Design review of a nanobody against a gammaproteobacterial DUF551 domain-containing protein

Target sequence: MWHSAETPPKGSIHLWTRDVITVTNHGNVYLLAYMHGENSGTWQRPEEFEPGEQVELWTEHPDKQKPKG

Starting nanobody (VHH) sequence: DVQLVESGGGLVQAGGSLRLSCAASGFTETSFLDYWGRQAPGKGREWVSGIIVSDGSTAYASSVKGRFTISRDNAKNTLYLQMNNLKPEDTALYYCAKLFVTGGLDLYWGQGTQVTVSS

This is the structural model for those sequences.
Amino acid sequence: MWHSAETPPKGSIHLWTRDVITVTNHGNVYLLAYMHGENSGTWQRPEEFEPGEQVELWTEHPDKQKPKG
Amino acid sequence: DVQLVESGGGLVQAGGSLRLSCAASGFTETSFLDYWGRQAPGKGREWVSGIIVSDGSTAYASSVKGRFTISRDNAKNTLYLQMNNLKPEDTALYYCAKLFVTGGLDLYWGQGTQVTVSS
């Protein structure tokens, strides 16, 4: 299932979420987390991102959706 | 030994249609995500459309939503992009990609097929 970058993974405020598979507007794919703030948050931004590159869509990593163990 | 080969590009008038194909060979595992990107002359690469293999769910860039349709034929191991109502701004080299998530993120992509839309 695809999700908009504007509807990020749920998580606790001021903590990074689980890693998810992200696709950027440049067609690059990264395993990234999101940090929630009180009003807004931010996607992890690797140094490899080009100017203007942003996370556009995400989906769950199939192995990271399973319970541990 | 793995290979992705795009086809179906060409010259078409604005308002026309094309269907791109991406034939995959040599892969021993099923990909997690198949997608199309494009690169116009003198511009950066752009995401176009993708499909999650396990559930068939699709997504599109806003610039092509409603005009382009991505699909797969599992029996032929082929990815398609149906492009309708083409515009000159759709002119680009279109490439397909396959993402595998075993042991990390492994991305494979083809050499691309040229689409030129004249006004």

The site lay across the target's strands and nearby loops. In the nanobody's CDR1, Phe32 rested on target Ile21, Thr59 and Pro62, and Tyr35 hydrogen-bonded to the backbone of target Gly27. Leu33 and CDR2 gathered around target Trp2, while CDR3 covered target Ile21, Val29 to Leu31, His61 and Pro62. Framework residues Arg45 and Trp47 hydrogen-bonded to target Asn28 and Asn25, respectively.

All structures and binding changes here were computed predictions, not measurements. Numbering is sequential along each chain, with no antibody scheme, and residues belong to the nanobody unless marked as the target's. Each variant was made from the best design so far, called the parent, and compared with it.

Phe32Tyr with Ser57Gln left the nanobody a weaker predicted binder. Tyr32 kept the old ring's packing and added a hydrogen bond to the backbone of target Glu60, while Gln57 kept the backbone bond to target Trp2 and reached target Met1. Losses elsewhere may have outweighed these gains: Ile52 left target Thr59, Leu105 left target Val29, and Asp55 lost its bond to target Met1.

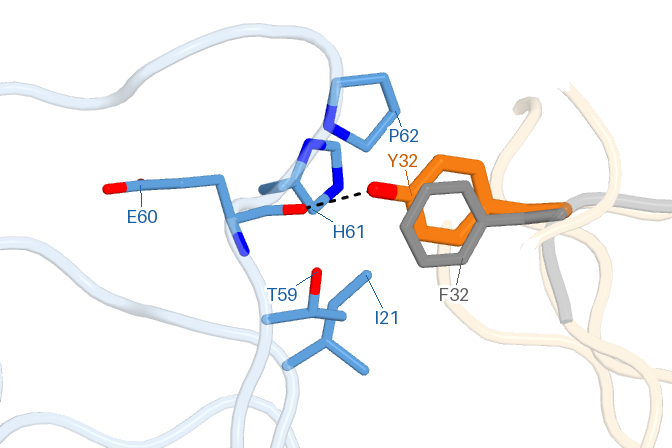
Phe32Tyr, with the old side chain in gray, the new one in orange, and target Ile21, Thr59, Glu60, His61 and Pro62 in blue. The close-ups each come from a single predicted structure, whose polar contacts are dashed; the description keeps to bonds found in a majority of the models.

The Leu33Tyr and Gly50Ala mutations sharply reduced predicted affinity. In the parent, Leu33 had packed against target Trp2 and Gly50 had only grazed it. The variant could not be placed reliably on the target, so crowding by the larger side chains remained only a guess.

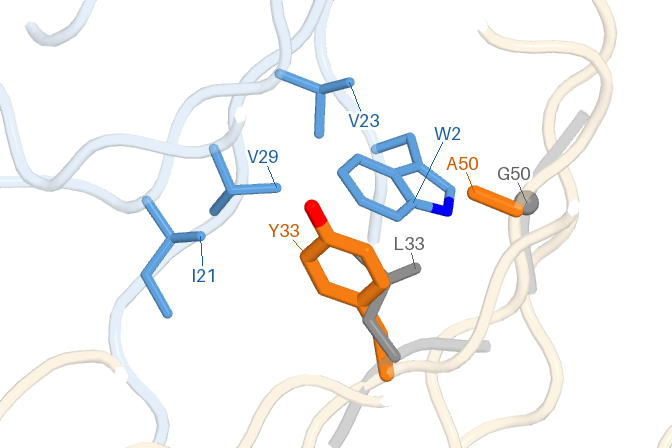
Leu33Tyr and Gly50Ala with target Trp2, Ile21, Val23 and Val29.

For the variant with Gly50Ile and Ser57Asp, binding was expected to be stronger than the parent's. Ile50 packed against target Trp2, where glycine had offered no side chain. Asp57 kept serine's backbone hydrogen bond to that tryptophan, and also packed against it and bonded to its backbone. Trp47 gained a bond to target Glu56, although Tyr35 left target Val29 and Asp55 released target Met1. Fuller enclosure of target Trp2 probably helped, and both mutations were carried forward.

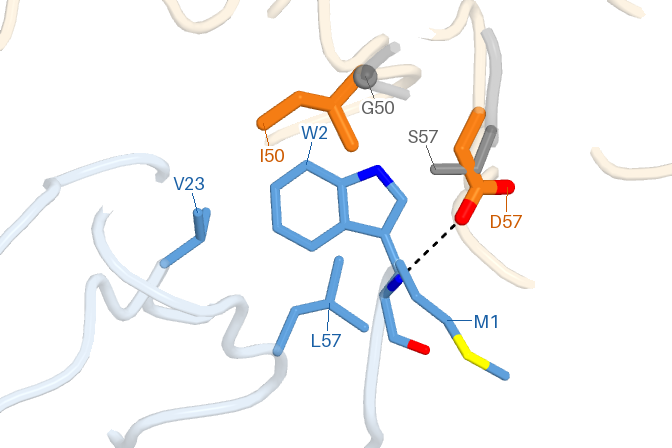
Gly50Ile and Ser57Asp with target Met1, Trp2, Val23 and Leu57.

Ala59Leu with Val101Ser made the nanobody a much weaker binder in the prediction. Ala59 had sat against target Trp2, and Val101 against target His61 and Pro62. No dependable bound arrangement emerged to show what replaced those contacts. Extra bulk at the first position or lost nonpolar surface at the second could have been responsible.

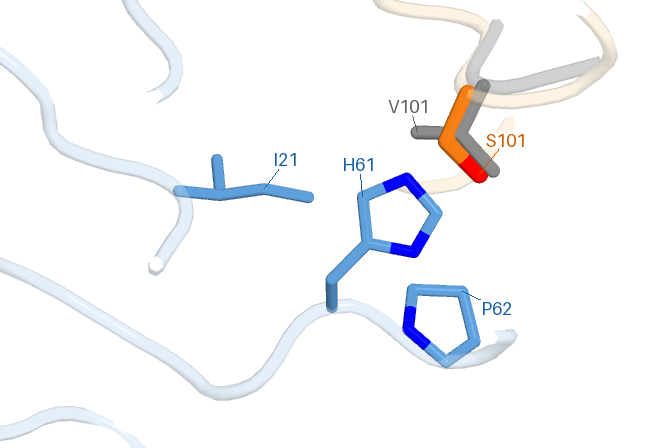
Val101Ser, with the variant laid onto the parent's pose, beside target Ile21, His61 and Pro62.

The Leu33Trp and Asp55Tyr mutations greatly reduced modelled affinity. Where leucine had packed only on target Trp2, Trp33 also reached target Ile21, Val23, Val29 and Thr59. Tyr55 replaced a marginal contact with packing on target Met1 and Gln65. These added contacts did not explain the decline.

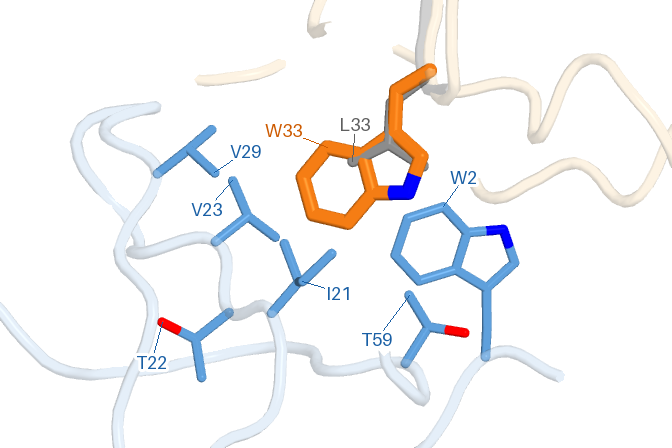
Leu33Trp with target Trp2, Ile21, Val23, Val29 and Thr59.

For the variant with Ala59Leu and Val101Ile, expected binding was far weaker than the parent's. Ile101 kept valine's partners, and Leu59 added target Leu57 to its contact with target Trp2. Asp57, however, lost its hydrogen bonds and packing with that tryptophan. Both variants carrying Leu59 had fared badly, suggesting that bulk here disturbed the fit of CDR2, though the mutation was never tested alone.

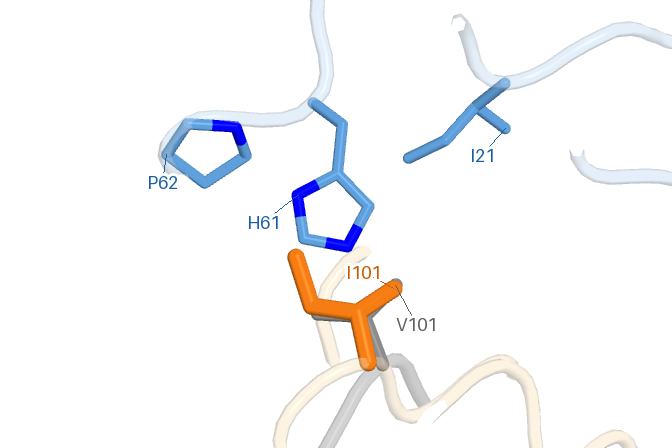
Val101Ile with target Ile21, His61 and Pro62.

Ile50Tyr with Thr58Ile gave a weaker predicted binder. Tyr50 kept target Trp2 and reached target Val23, while position 58 stayed at the fringe of the interface. Asp55 and Asp57 gained contact with target Met1, but Trp47 lost target Val23 and Leu105 lost target Ile21. The aromatic ring may have been too large to fit without shifting its neighbours.

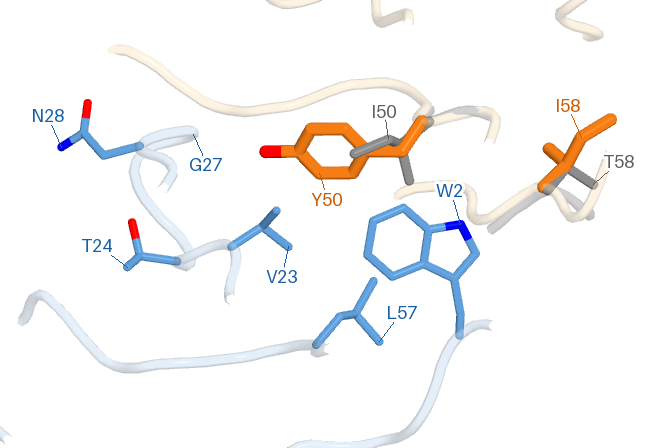
Ile50Tyr and Thr58Ile with target Trp2, Val23, Gly27, Asn28 and Leu57.

The Ile52Leu and Asp57Ser mutations were together about neutral for predicted affinity, and the parent was retained. Leu52 kept target Met1 and Trp2 and added target Thr59, and Asp55 regained its bond to target Met1. Ser57 held only the backbone bond to target Trp2, giving up aspartate's further contacts. Gains and losses may have cancelled.

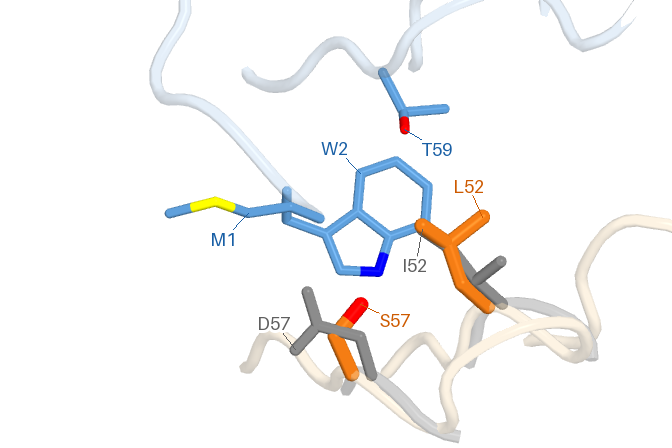
Ile52Leu and Asp57Ser with target Met1, Trp2 and Thr59.

For the variant with Tyr35Gln and Ile52Leu, binding was predicted to be stronger than the parent's. Gln35 preserved the hydrogen bond to the backbone of target Gly27 and also packed against that residue. Leu52 again reached target Thr59, this time with Asp57 present, and both Asp55 and Asp57 engaged target Met1. Ile50 took over target Val23 from Trp47, and Val101 lost target His61. A closer fit at either mutated position could have helped, and this variant became the parent.

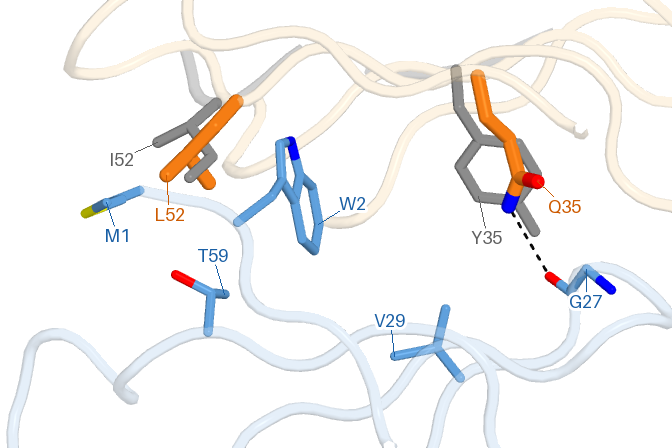
Tyr35Gln and Ile52Leu with target Met1, Trp2, Gly27, Val29 and Thr59.

Leu52Lys with Asp57Lys left the nanobody a weaker binder in the model. Lys52 stayed on target Trp2 and hydrogen-bonded to target Thr59, but lost leucine's packing on target Met1 and Thr59. Lys57 retained only the backbone bond to target Trp2, and Asp55 released target Met1. Long, positively charged side chains seemed a poor match for this largely nonpolar patch at the start of the target chain.

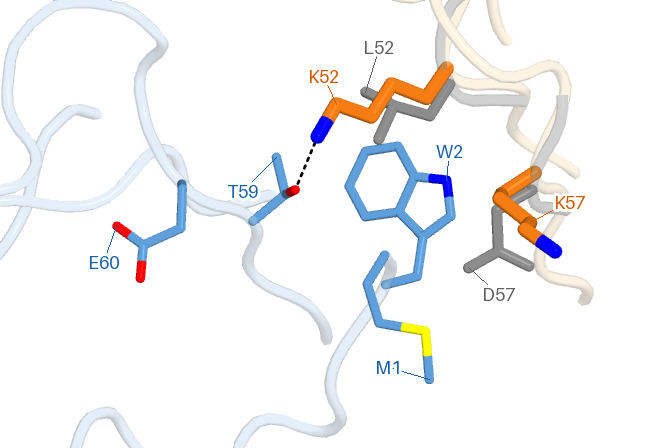
Leu52Lys and Asp57Lys with target Met1, Trp2, Thr59 and Glu60.

The Ile50Val and Ser54Gly mutations enhanced predicted affinity, and both entered the parent. Val50 kept target Trp2 but no longer reached target Val23, and position 54 had no consistent target contact before or after. The contacts thus did not explain the gain. Valine may have fitted more easily, or glycine may have relaxed the CDR2 turn.

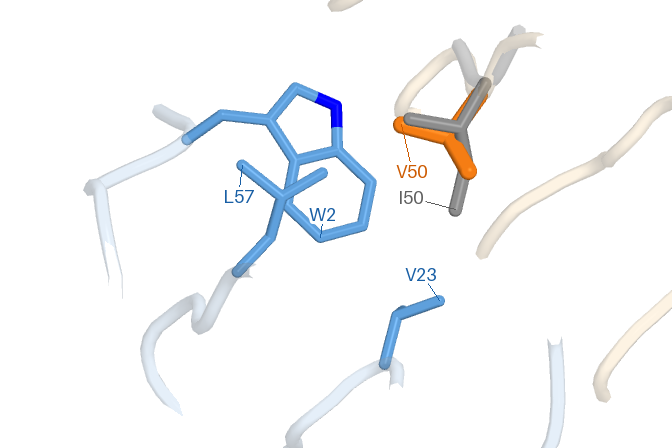
Ile50Val with target Trp2, Val23 and Leu57.

For the variant with Leu52Phe and Leu107Ile, binding was expected to be much weaker than the parent's. Position 107 stayed on target Val29. Phe52, however, only brushed target Trp2, where leucine had packed on target Met1, Trp2 and Thr59. Asp55 and Asp57 also lost target Met1, and Asp57 lost the bond from its own backbone to target Trp2. The rigid ring had probably pushed CDR2 out of place.

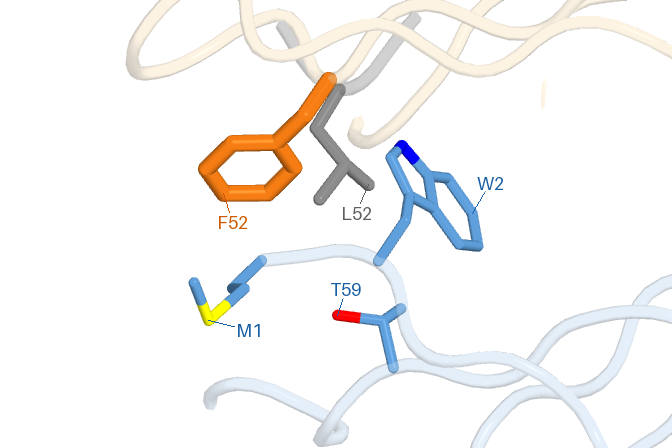
Leu52Phe with target Met1, Trp2 and Thr59.

Phe32Trp with Gln35His produced a far weaker predicted binder. Trp32 held on to target Pro62 but lost target Ile21 and Thr59, as though the larger ring could not settle where phenylalanine had. His35 kept the hydrogen bond to target Gly27 without glutamine's packing.

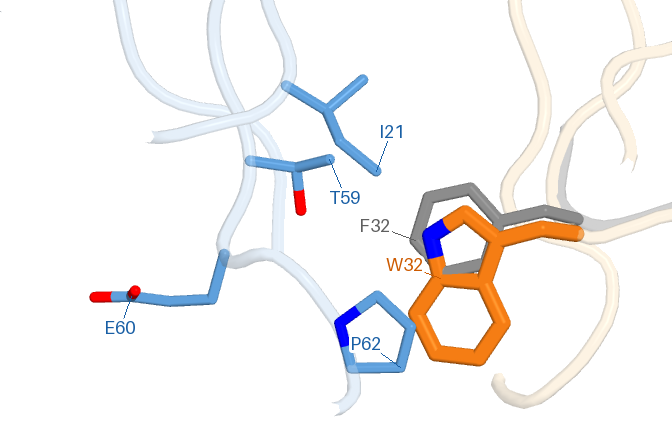
Phe32Trp with target Ile21, Thr59, Glu60 and Pro62.

The Phe32Tyr and Leu105Ile mutations left computed affinity about unchanged and were not carried forward. Tyr32 traded packing on target Thr59 for a bond to the backbone of target Glu60. Ile105 lost target Ile21 but kept target Val29, Tyr30 and Leu31, while Val101 and Gly104 picked up target His61. These conservative changes appeared to exchange contacts of similar worth.

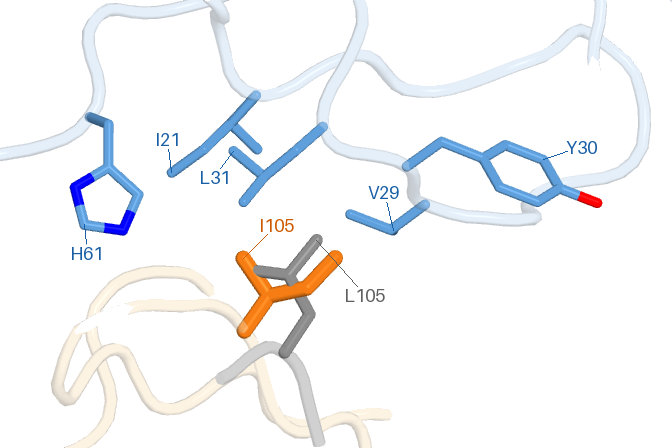
Leu105Ile with target Ile21, Val29, Tyr30, Leu31 and His61.

For the variant with Gln35Asp and Ala59Phe, predicted binding fell far below the parent's. Asp35 lost both the hydrogen bond and the packing at target Gly27, plausibly because aspartate is shorter and lacks glutamine's amide donor. Phe59 met the same residues as alanine had, target Trp2 and Leu57, so its bulk brought no new partner and may have crowded the existing ones.

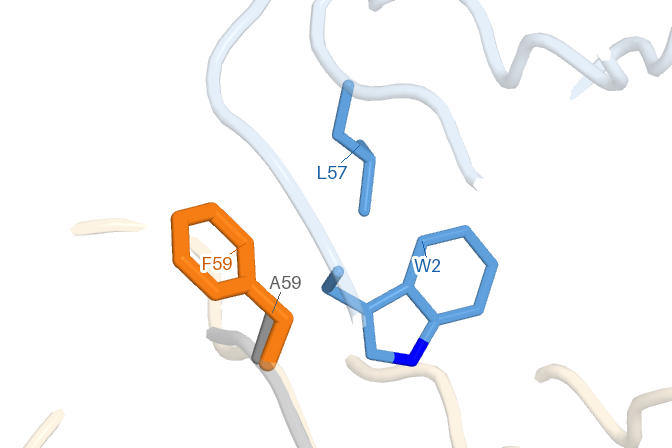
Ala59Phe with target Trp2 and Leu57.

Phe32Gln with Val50Met left a much weaker modelled binder. Gln32 kept only target Pro62, and target Ile21 lost its contact with Leu105 as well. Met50 extended beyond target Trp2 to target Val23 and Leu57, while Ala59 came away from the latter. Loss of the aromatic ring's nonpolar cover, excess length at position 50, or both could have caused the drop.

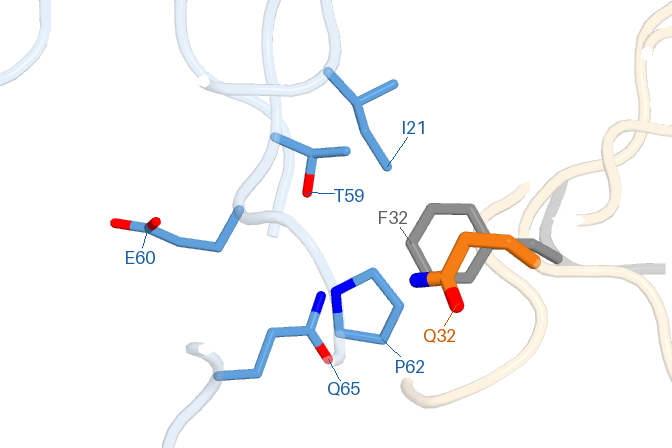
Phe32Gln with target Ile21, Thr59, Glu60, Pro62 and Gln65.

The Gln35His and Val50Ile mutations reduced predicted affinity. His35 matched glutamine's contacts with target Gly27, and Ile50 regained target Val23, so no lost contact accounted for the result. It was consistent with a preference for valine at position 50, though histidine could equally have been the cause. The milder decline than with His35 and Trp32 suggested that Trp32 cost more than Ile50.

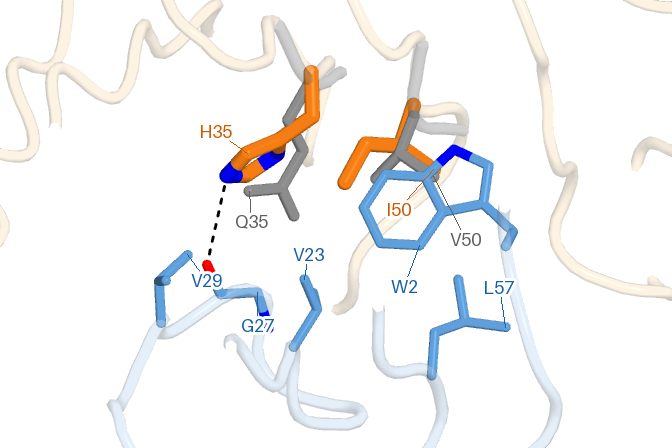
Gln35His and Val50Ile with target Trp2, Val23, Gly27, Val29 and Leu57.

For the variant with Gln35Asn and Thr58Tyr, expected binding was far weaker than the parent's. Asn35 still hydrogen-bonded to target Gly27 but no longer packed against it. Tyr58, like threonine, hardly met target Trp2, and neighbouring Ala59 lost its packing there. The shorter amide and an indirect disturbance of CDR2 were both possible causes.

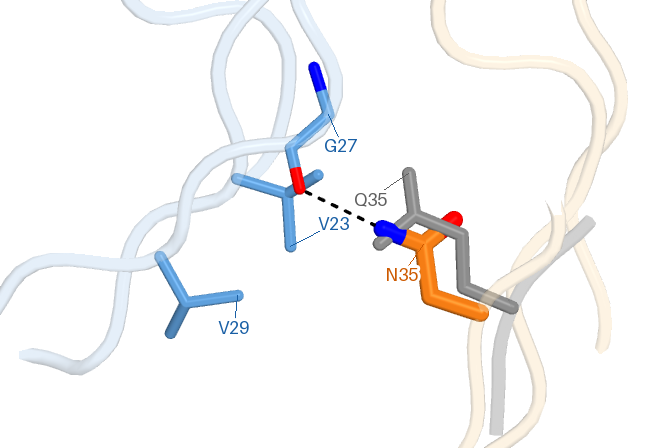
Gln35Asn with target Val23, Gly27 and Val29.

The best design overall was the parent established by Ile50Val and Ser54Gly. It differed from the start by Tyr35Gln, Gly50Val, Ile52Leu, Ser54Gly and Ser57Asp, was predicted to bind far better, and had a confidently modelled interface.

Final nanobody sequence: DVQLVESGGGLVQAGGSLRLSCAASGFTETSFLDQWGRQAPGKGREWVSVILVGDGDTAYASSVKGRFTISRDNAKNTLYLQMNNLKPEDTALYYCAKLFVTGGLDLYWGQGTQVTVSS

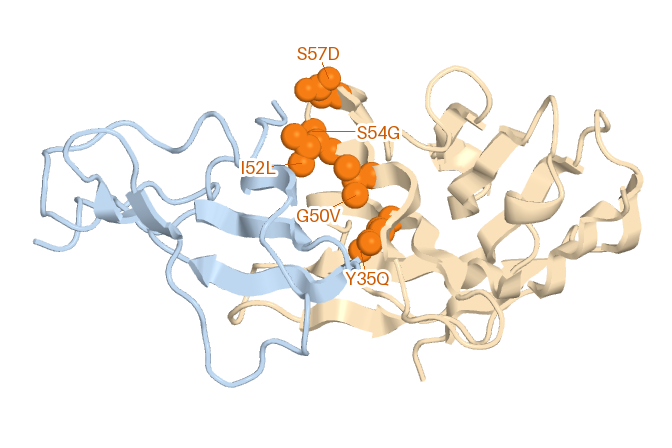
The whole final complex, with the target in pale blue, the nanobody in pale orange and the side chains that differ from the start as orange spheres.

Because the mutations came in pairs, preferences at single positions remained inferences. The predictions chiefly favoured a close, uncrowded fit around target Met1 and Trp2. That meant leucine at 33 and 52, a compact branched residue such as valine at 50, and alanine at 59, with aspartates at 55 and 57 bonding to the target backbone and glycine at 54 in the turn. Elsewhere they favoured phenylalanine at 32 against target Ile21, Thr59 and Pro62, with tyrosine tolerated in one pairing, and glutamine's long, neutral amide at 35 against target Gly27. Aliphatic residues at 99, 101, 105 and 107 covered the surface around target Val29 and Pro62. Framework Arg45, Trp47 and Trp109 held the stretch from target Asn25 to Asn28, but were never varied.

The predictions disfavoured variants with aromatic rings at 33, 50 or 52, larger residues at 58 or 59, paired lysines at 52 and 57, tryptophan or glutamine at 32, or histidine, aspartate or asparagine at 35. Reaching more of the target with a big side chain repeatedly failed to improve predicted binding, and the favoured designs used modest side chains that kept the hydrogen bonds to target Trp2 and Gly27 in place.